Designing a nanobody against a Pseudomonadota toxin

The target is a toxin from Pseudomonadota, possibly one domain of it: MRELVKRPRARQDLKDIWRYGFETWGETQADHYLAELDAGMALLREHPALGKARDELRPGYRCLQINEHLVYYLVTPSVIRIVRVLHVRMDPDRHSLSEKNGR

The starting nanobody, numbered sequentially rather than by an antibody scheme: QVQLQESGGGLVQAGGSLRLSCAASGRTSKILINGWFRQAPGKEREFVAAIGGLGGSTNYADSVKGRFTISRDNAKNTVYLQMNSLKPEDTAVYYCAAVAKERNGGVEIYWGQGTQVTVSS

The two are predicted to dock like this:
């Protein structure tokens, strides 16, 4: 089974999602929303092709929607690499999929 | 622990319909995502459909979009897969899955035993 790893920017995306959820709905709902994202990412370890191919954005990229967010990821022989987690209303071309720590 | 039991499989002619059910028992309040997968002889298991979240967000494999519908009845702890316009290529063992929160903060995937669907031409 492949290891699931997150780029620094994806970790920041998840932190921002939690913070928004906390401010909007409170801690319980924010924690639950993040648990649902974690559950979806766990399925990627079992079935890496679960998300749609998005080679038009960048070769090898795939995308899985969980609730209102899109999980962008890459698959290698040993890892599932989470690149970004963006709200469905966000334009991935405006939010660089290749950046590590910044915009 | 979560236990899953599929039902509703069988033999159907191409163009026909079937509805699969997946009954969950055990720690069902910890289930975050339900899904359906399938495996044809000699092939790897492939994703079919998933439902999760408070809003019941759904995801489908491209090969089944527009023909299959996943739904969930939380009062019955049961997930359904409505399969319409069936094709011989849909022949497979269908497995239901549940991704659940565990005590240690992680998640675990639980699988049913599978139900055979055979679509004849």
């Amino acid at each position: 089974m492949r290891e699931l790893v997150k780029r620094p920017r994806a970790r920041q995306d998840l932190k921002d999602i939690w913070r928004y959820g906390f401010e909007t709905w409170g801690e319980t709902q924010a924690d639950h929303y993040l648990a649902e994202l974690d559950a979806g990412m766990a399925l990627l370890r079992e079935h890496p092709a679960l998300g749609k191919a998005r080679d038009e954005l960048r070769p090898g990229y795939r995308c899985l929607q969980i609730n209102e967010h899109l999980v962008y990821y890459l698959v290698t022989p040993s890892v599932i690499r989470i690149v970004r987690v963006l709200h469905v209303r966000m334009d991935p071309d405006r939010h660089s999929l290749s950046e590590k720590n910044g915009r | 622990q979560v236990q899953l039991q599929e039902s509703g499989g069988g033999l159907v002619q191409a163009g026909g319909s079937l509805r699969l059910s997946c009954a969950a028992s055990g720690r069902t309040s910890k289930i975050l995502i339900n899904g359906w997968f399938r495996q044809a002889p000699g092939k790897e298991r492939e994703f079919v459909a998933a439902i999760g979240g408070l809003g019941g967000s759904t995801n489908y494999a491209d090969s089944v979009k527009g023909r299959f519908t996943i739904s969930r009845d939380n009062a019955k702890n049961t997930v359904y897969l409505q399969m319409n316009s069936l094709k011989p290529e849909d022949t497979a063992v269908y497995y239901c899955a549940a991704v659940a929160k565990e005590r240690n903060g992680g998640v675990e995937i639980y699988w049913g035993q599978g139900t055979q669907v055979t679509v004849s031409s």

All structures and outcomes here are computed predictions, not measurements.

1. Are L to Y at position 54 and V to D at position 107 predicted to improve binding? No, they make it worse. In CDR2, Y54 keeps leucine's contacts with target H32 and E36 and adds a hydrogen bond to Q29. In CDR3, D107 trades target A39 for A42, while binder I33 loses target L43. A charge on this greasy patch may cost more than the new bond earns. The starting sequence remains the working design.

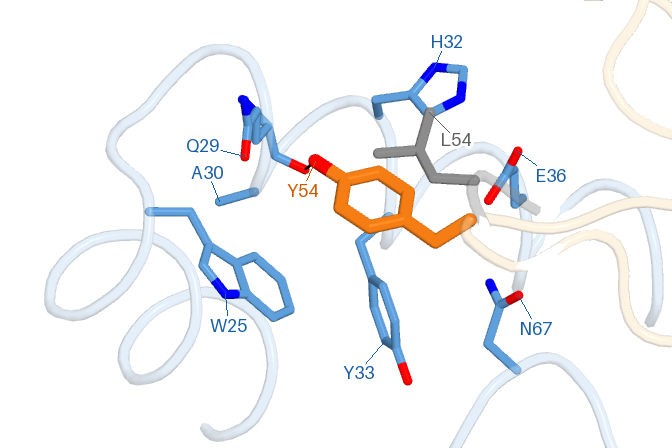
L to Y at position 54 near target Q29, H32 and E36, with the old side chain gray, the new one orange and target residues blue. Only one of the repeated predictions is pictured each time, with dashes for its possible hydrogen bonds; some don't hold up in repeat predictions, and the text doesn't count them.

2. With L to Y at position 32 and N to S at position 59, would the modelled complex be more or less stable? Much less stable. L32, in CDR1, lies against target A35 and A39, while N59, in CDR2, only grazes target L64 and Q65. The mutant has no reliable placement, so its contacts can't be read. Tyrosine may be too bulky against that helix, but either replacement could be responsible.

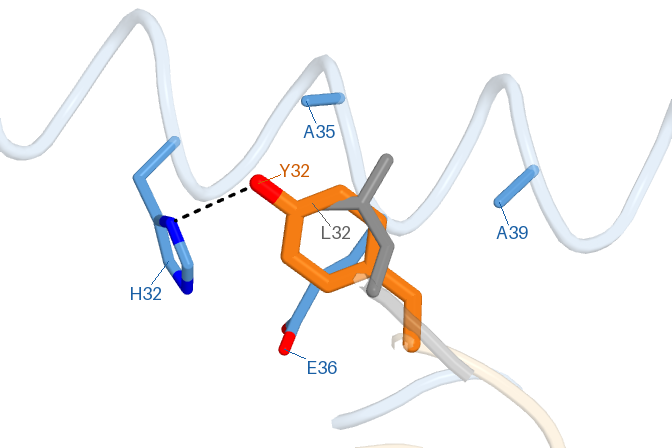
L to Y at position 32, with target H32, A35, E36 and A39.

3. What's the verdict on V to I at position 99 and I to W at position 109? Favourable: predicted binding improves. Both CDR3 positions keep their target partners, A39 and L43 for I99, and L43 and E46 for W109. Binder F47 also gains target L43, and binder N59 gains L50. The larger hydrophobic side chains probably cover this largely nonpolar surface more fully. Both go into the working design.

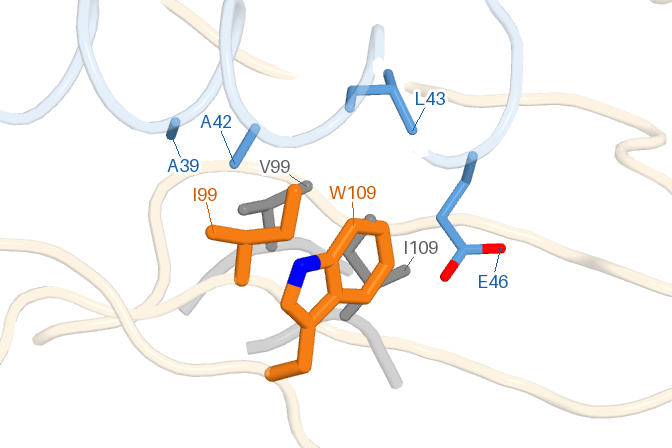
V to I at position 99 and I to W at position 109, with target A39, A42, L43 and E46.

4. Is predicted binding better after L to W at position 32 and I to S at position 33, or not? Not. It's far worse. In the working design, L32 touches target A35, E36 and A39, and I33 shares A39. The mutant cannot be docked with confidence. Plausibly tryptophan crowds the helix while serine removes a hydrophobic support, and neither is kept.

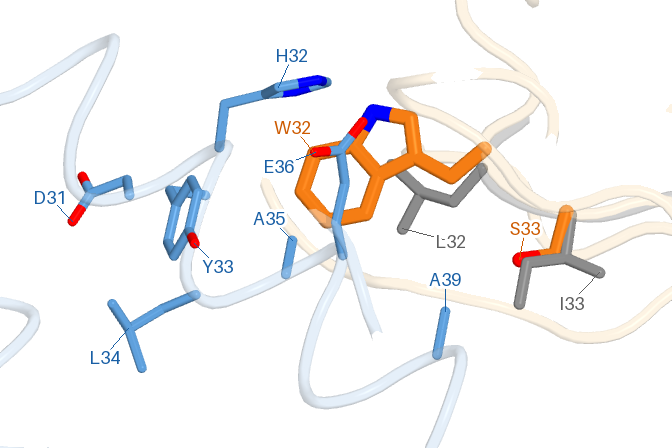
L to W at position 32 and I to S at position 33, laid onto the earlier pose beside target H32, A35, E36 and A39.

5. Do L to R at position 32 and W to V at position 109 improve predicted binding? No, they weaken it. R32 keeps leucine's contacts and adds a hydrogen bond to target H32, but V109 holds only E46, letting go of L43. The nanobody shifts, and its F47–L43 and N59–L50 contacts with the target disappear. Losing hydrophobic cover seems to outweigh the added polar contact.

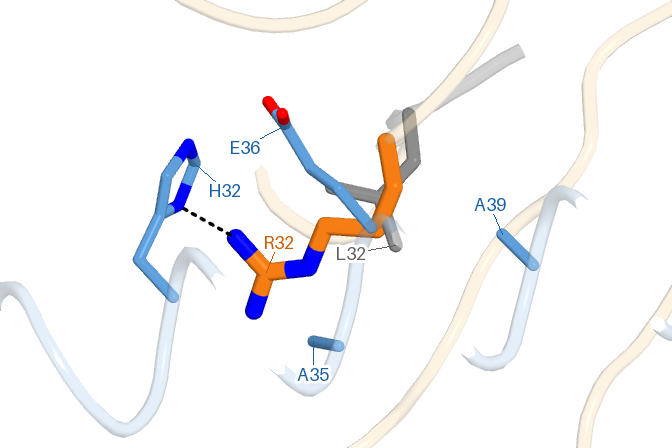
L to R at position 32, with target H32, A35, E36 and A39.

6. If I to F at position 33 and G to D at position 53 went in, would the complex be more or less stable? Less stable, by prediction. F33 spreads beyond target A39 to E36, G40, L43 and I66. Glycine 53, in CDR2, hardly meets the target, whereas D53 hydrogen bonds to H32 and, through its backbone, to E36. It also puts a negative charge beside that glutamate, a likely penalty. Binder F47 loses target L43 and binder K101 loses A35, so the new contacts come at a price.

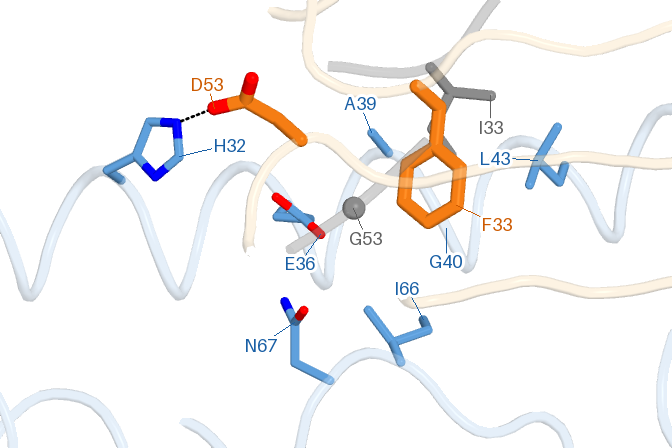
I to F at position 33 and G to D at position 53, with target H32, E36, A39, L43 and I66.

7. How do L to W at position 32 and G to L at position 53 fare? Unfavourably, with weaker predicted binding. The nanobody docks differently: W32 leaves target A35, E36 and A39 for N67, and L53 makes backbone hydrogen bonds to target N67 and E68. The move suggests that the original arrangement has no room for this much added bulk.

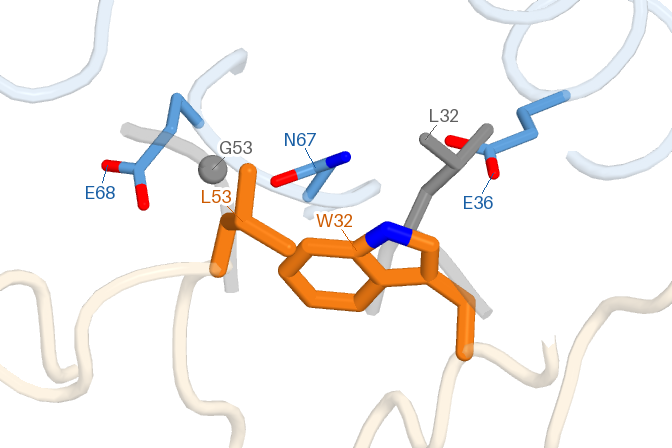
L to W at position 32 and G to L at position 53 near target E36, N67 and E68, with the old binder laid onto the new pose.

8. Is binding expected to be better after L to F at position 32 and G to L at position 106? No, far worse. L32 rests on the target helix, G106 in CDR3 just brushes target D38, and the mutant finds no convincing fit. Every aromatic tried at 32 has now accompanied a lost or altered pose. That points to limited space, although each came with another replacement.

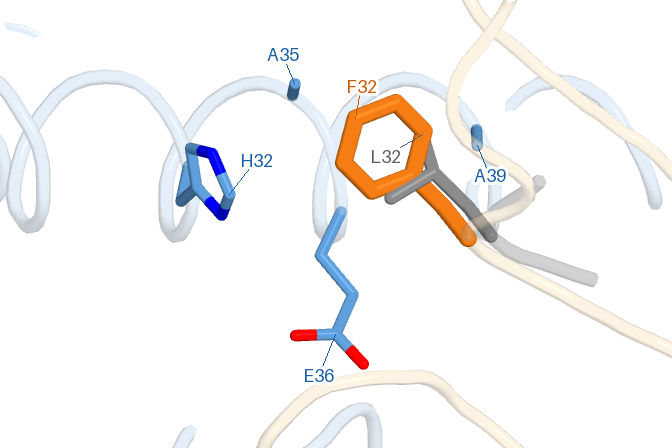
L to F at position 32, with target H32, A35, E36 and A39.

9. Do L to A at position 32, L to F at position 54 and G to S at position 55 improve predicted binding? Yes. A32 touches only target A35. F54 moves from leucine's place by target E36 and N67 to lie against H32, with its backbone bonding to E36. S55 hydrogen bonds to E36 and touches N67, where glycine had no steady contact. Binder K101 also gains a salt bridge to target D38. A smaller residue at 32 may let the loops settle better, but the credit is shared, and all three join the working design.

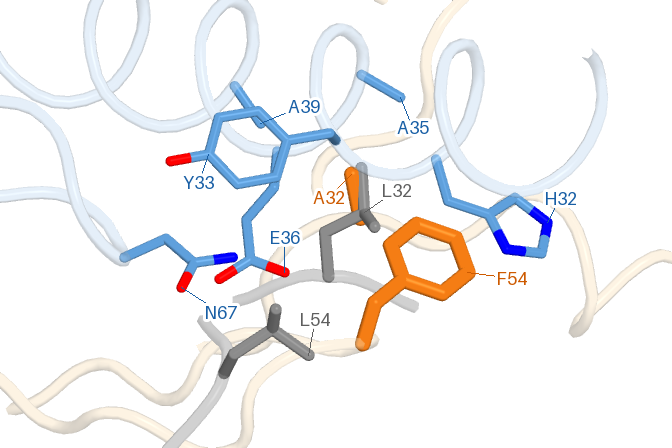
L to A at position 32 and L to F at position 54, with target H32, A35, E36 and N67.

10. With G to M at position 52, G to S at position 53 and I to N at position 99, is the modelled complex more or less stable? Less stable. M52 gains contact with target E36, and S53 skims it much as glycine did. N99 scarcely reaches target A39 and loses L43, both of which isoleucine held. A polar amide on that hydrophobic patch is the likeliest cost.

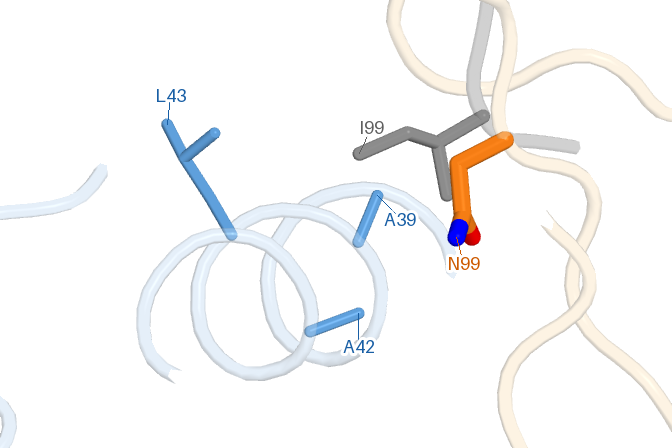
I to N at position 99, with target A39, A42 and L43.

11. What's the verdict on G to R at position 53 and F to S at position 54? Unfavourable, with much weaker predicted binding. Both new residues make backbone hydrogen bonds to target E36, but arginine forms no salt bridge, and serine gives up the ring's contact with target H32. Binder K101 and V107 also lose contacts around target D38. Backbone bonds apparently cannot make up for the lost packing.

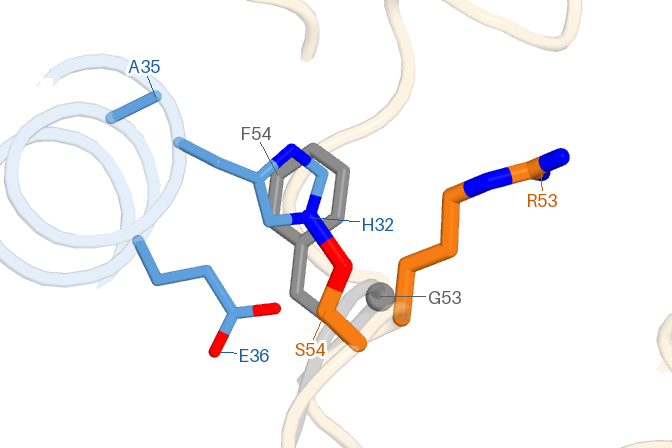
G to R at position 53 and F to S at position 54, with target H32, A35 and E36.

12. After A to S at position 32, G to K at position 52 and V to I at position 107, is predicted binding better or not? Not. It's far worse. The old residues sit by target A35, E36 and D38 respectively, but the mutant has no trustworthy binding mode. Lysine in place of glycine is the most drastic change and might crowd CDR2, though there are no new contacts to settle the matter.

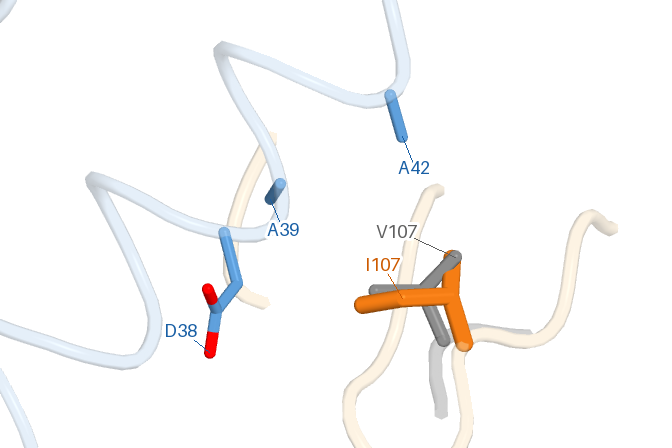
V to I at position 107, with target D38, A39 and A42.

13. Do G to T at position 53 and S to G at position 55 improve predicted binding? Yes. T53 hydrogen bonds to target H32 and, through its backbone, to E36, while the restored G55 gives up serine's bonds to E36. Binder F54 now reaches target W25 and Q29, and binder I33 gains E36. Threonine offers a compact bonding partner without aspartate's charge, and glycine may free the loop to seat the ring. The working design takes both.

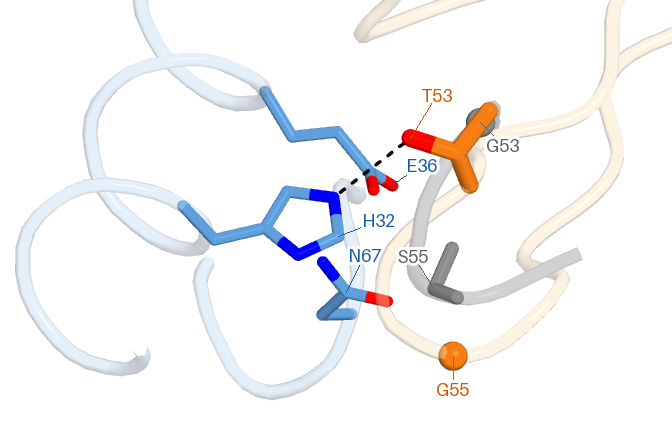
G to T at position 53 and S to G at position 55, with target H32, E36 and N67.

14. Would T to W at position 53, N to D at position 104 and V to I at position 107 make the predicted complex more or less stable? Less stable. W53 loses threonine's bonds to target H32 and E36, and binder F54 slips off target W25 and Q29. Position 104, in CDR3, has no steady contact either way, and I107 adds target A42 to D38. The damage probably lies in CDR2.

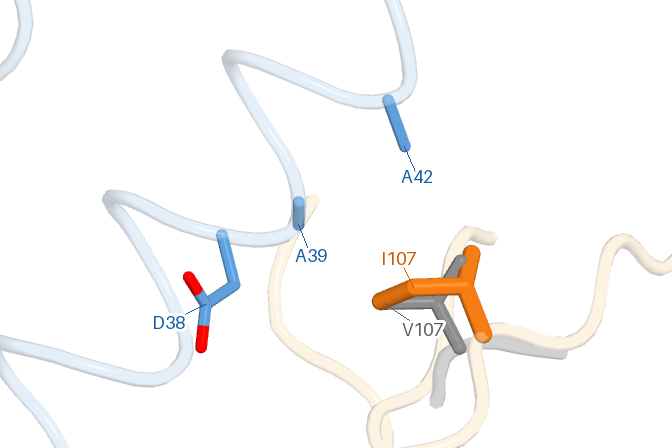
V to I at position 107, with target D38, A39 and A42.

15. What's the verdict on G to M at position 56 and S to R at position 57? Unfavourable: predicted binding weakens. In CDR2, M56 loses glycine's faint contact with target N67. R57 touches target Q65 but gives up serine's hydrogen bond to the N67 backbone. Short residues seem better suited to approaching this target loop.

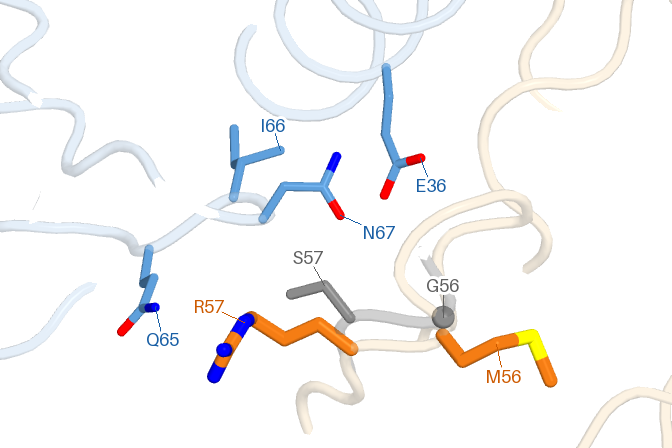
G to M at position 56 and S to R at position 57, with target Q65, I66 and N67.

16. Is modelled binding better after T to Y at position 53 and F to M at position 54? No, it's worse. Y53, like tryptophan before it, loses the bonds to target H32 and E36. M54 keeps target Y33 and the backbone bond to E36, but not W25, Q29 or H32. A flexible chain presumably covers this aromatic cluster less well than a flat ring.

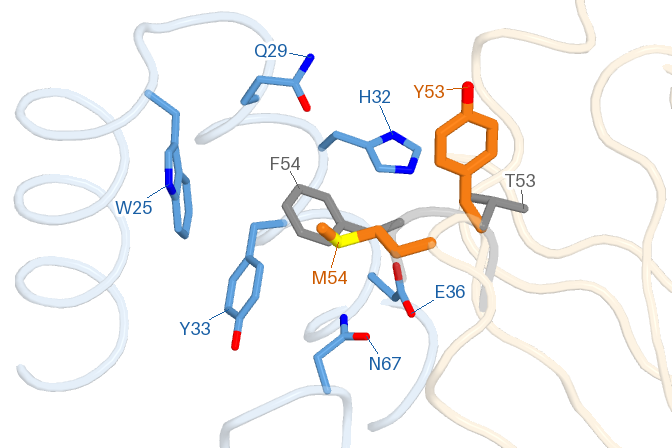
T to Y at position 53 and F to M at position 54, with target W25, Q29, H32, Y33 and E36.

17. Do G to S at position 55, G to E at position 106 and V to I at position 107 improve predicted binding? No, they're roughly neutral. S55 regains its bonds to target E36, but binder T53 loses its bond to H32 and binder F54 loses W25. E106 makes no steady contact, and I107 touches target D38 as valine did. Gains and losses appear to cancel, and the working design stays as it is.

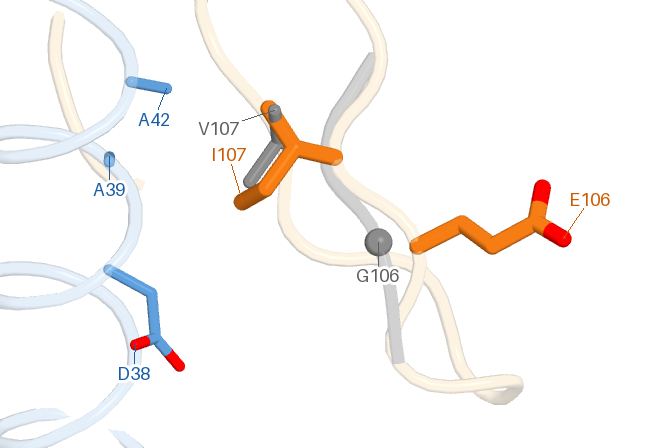
G to E at position 106 and V to I at position 107, with target D38, A39 and A42.

The best design is mutant 13, which carries A32, T53, F54, I99 and W109. It has a confidently modelled interface and is predicted to bind far better than the start: QVQLQESGGGLVQAGGSLRLSCAASGRTSKIAINGWFRQAPGKEREFVAAIGTFGGSTNYADSVKGRFTISRDNAKNTVYLQMNSLKPEDTAVYYCAAIAKERNGGVEWYWGQGTQVTVSS

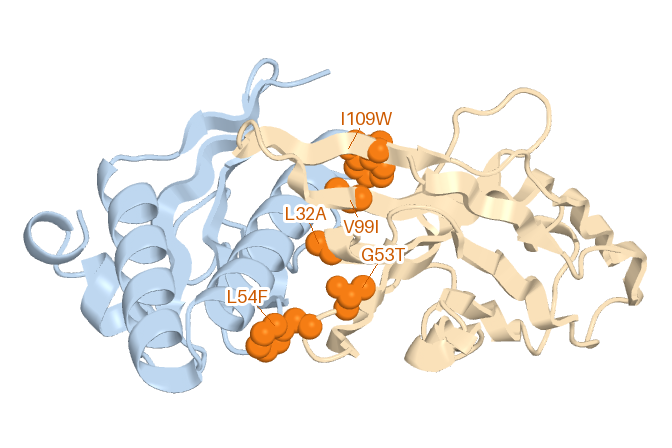
The whole final complex, with the target pale blue, the binder pale orange and side chains that differ from the start as orange spheres.

So what does this target want? The predictions favor hydrophobic cover along its helix at A39 and L43, supplied by binder I33, I99 and W109, with framework F47 extending over target L43, H47 and L50. They favor an aromatic ring like F54 against target W25, Q29, H32 and Y33, beside a small, uncharged T53 bonding to H32 and E36. Binder S57 holds the target's N67 backbone, and salt bridges join binder K101 to target D38 and binder R45 to target E46. Position 32 does best as a small, nonpolar alanine, while 55 accepts glycine or serine.

The predictions argue against aromatics at 32, bulky or charged residues at 53, long side chains at 52, 56 and 57, and small or polar ones at 54, 99 and 109. Because replacements always came in groups, these preferences are inferences. The recurring lesson is that an extra hydrogen bond seldom pays when existing packing is lost.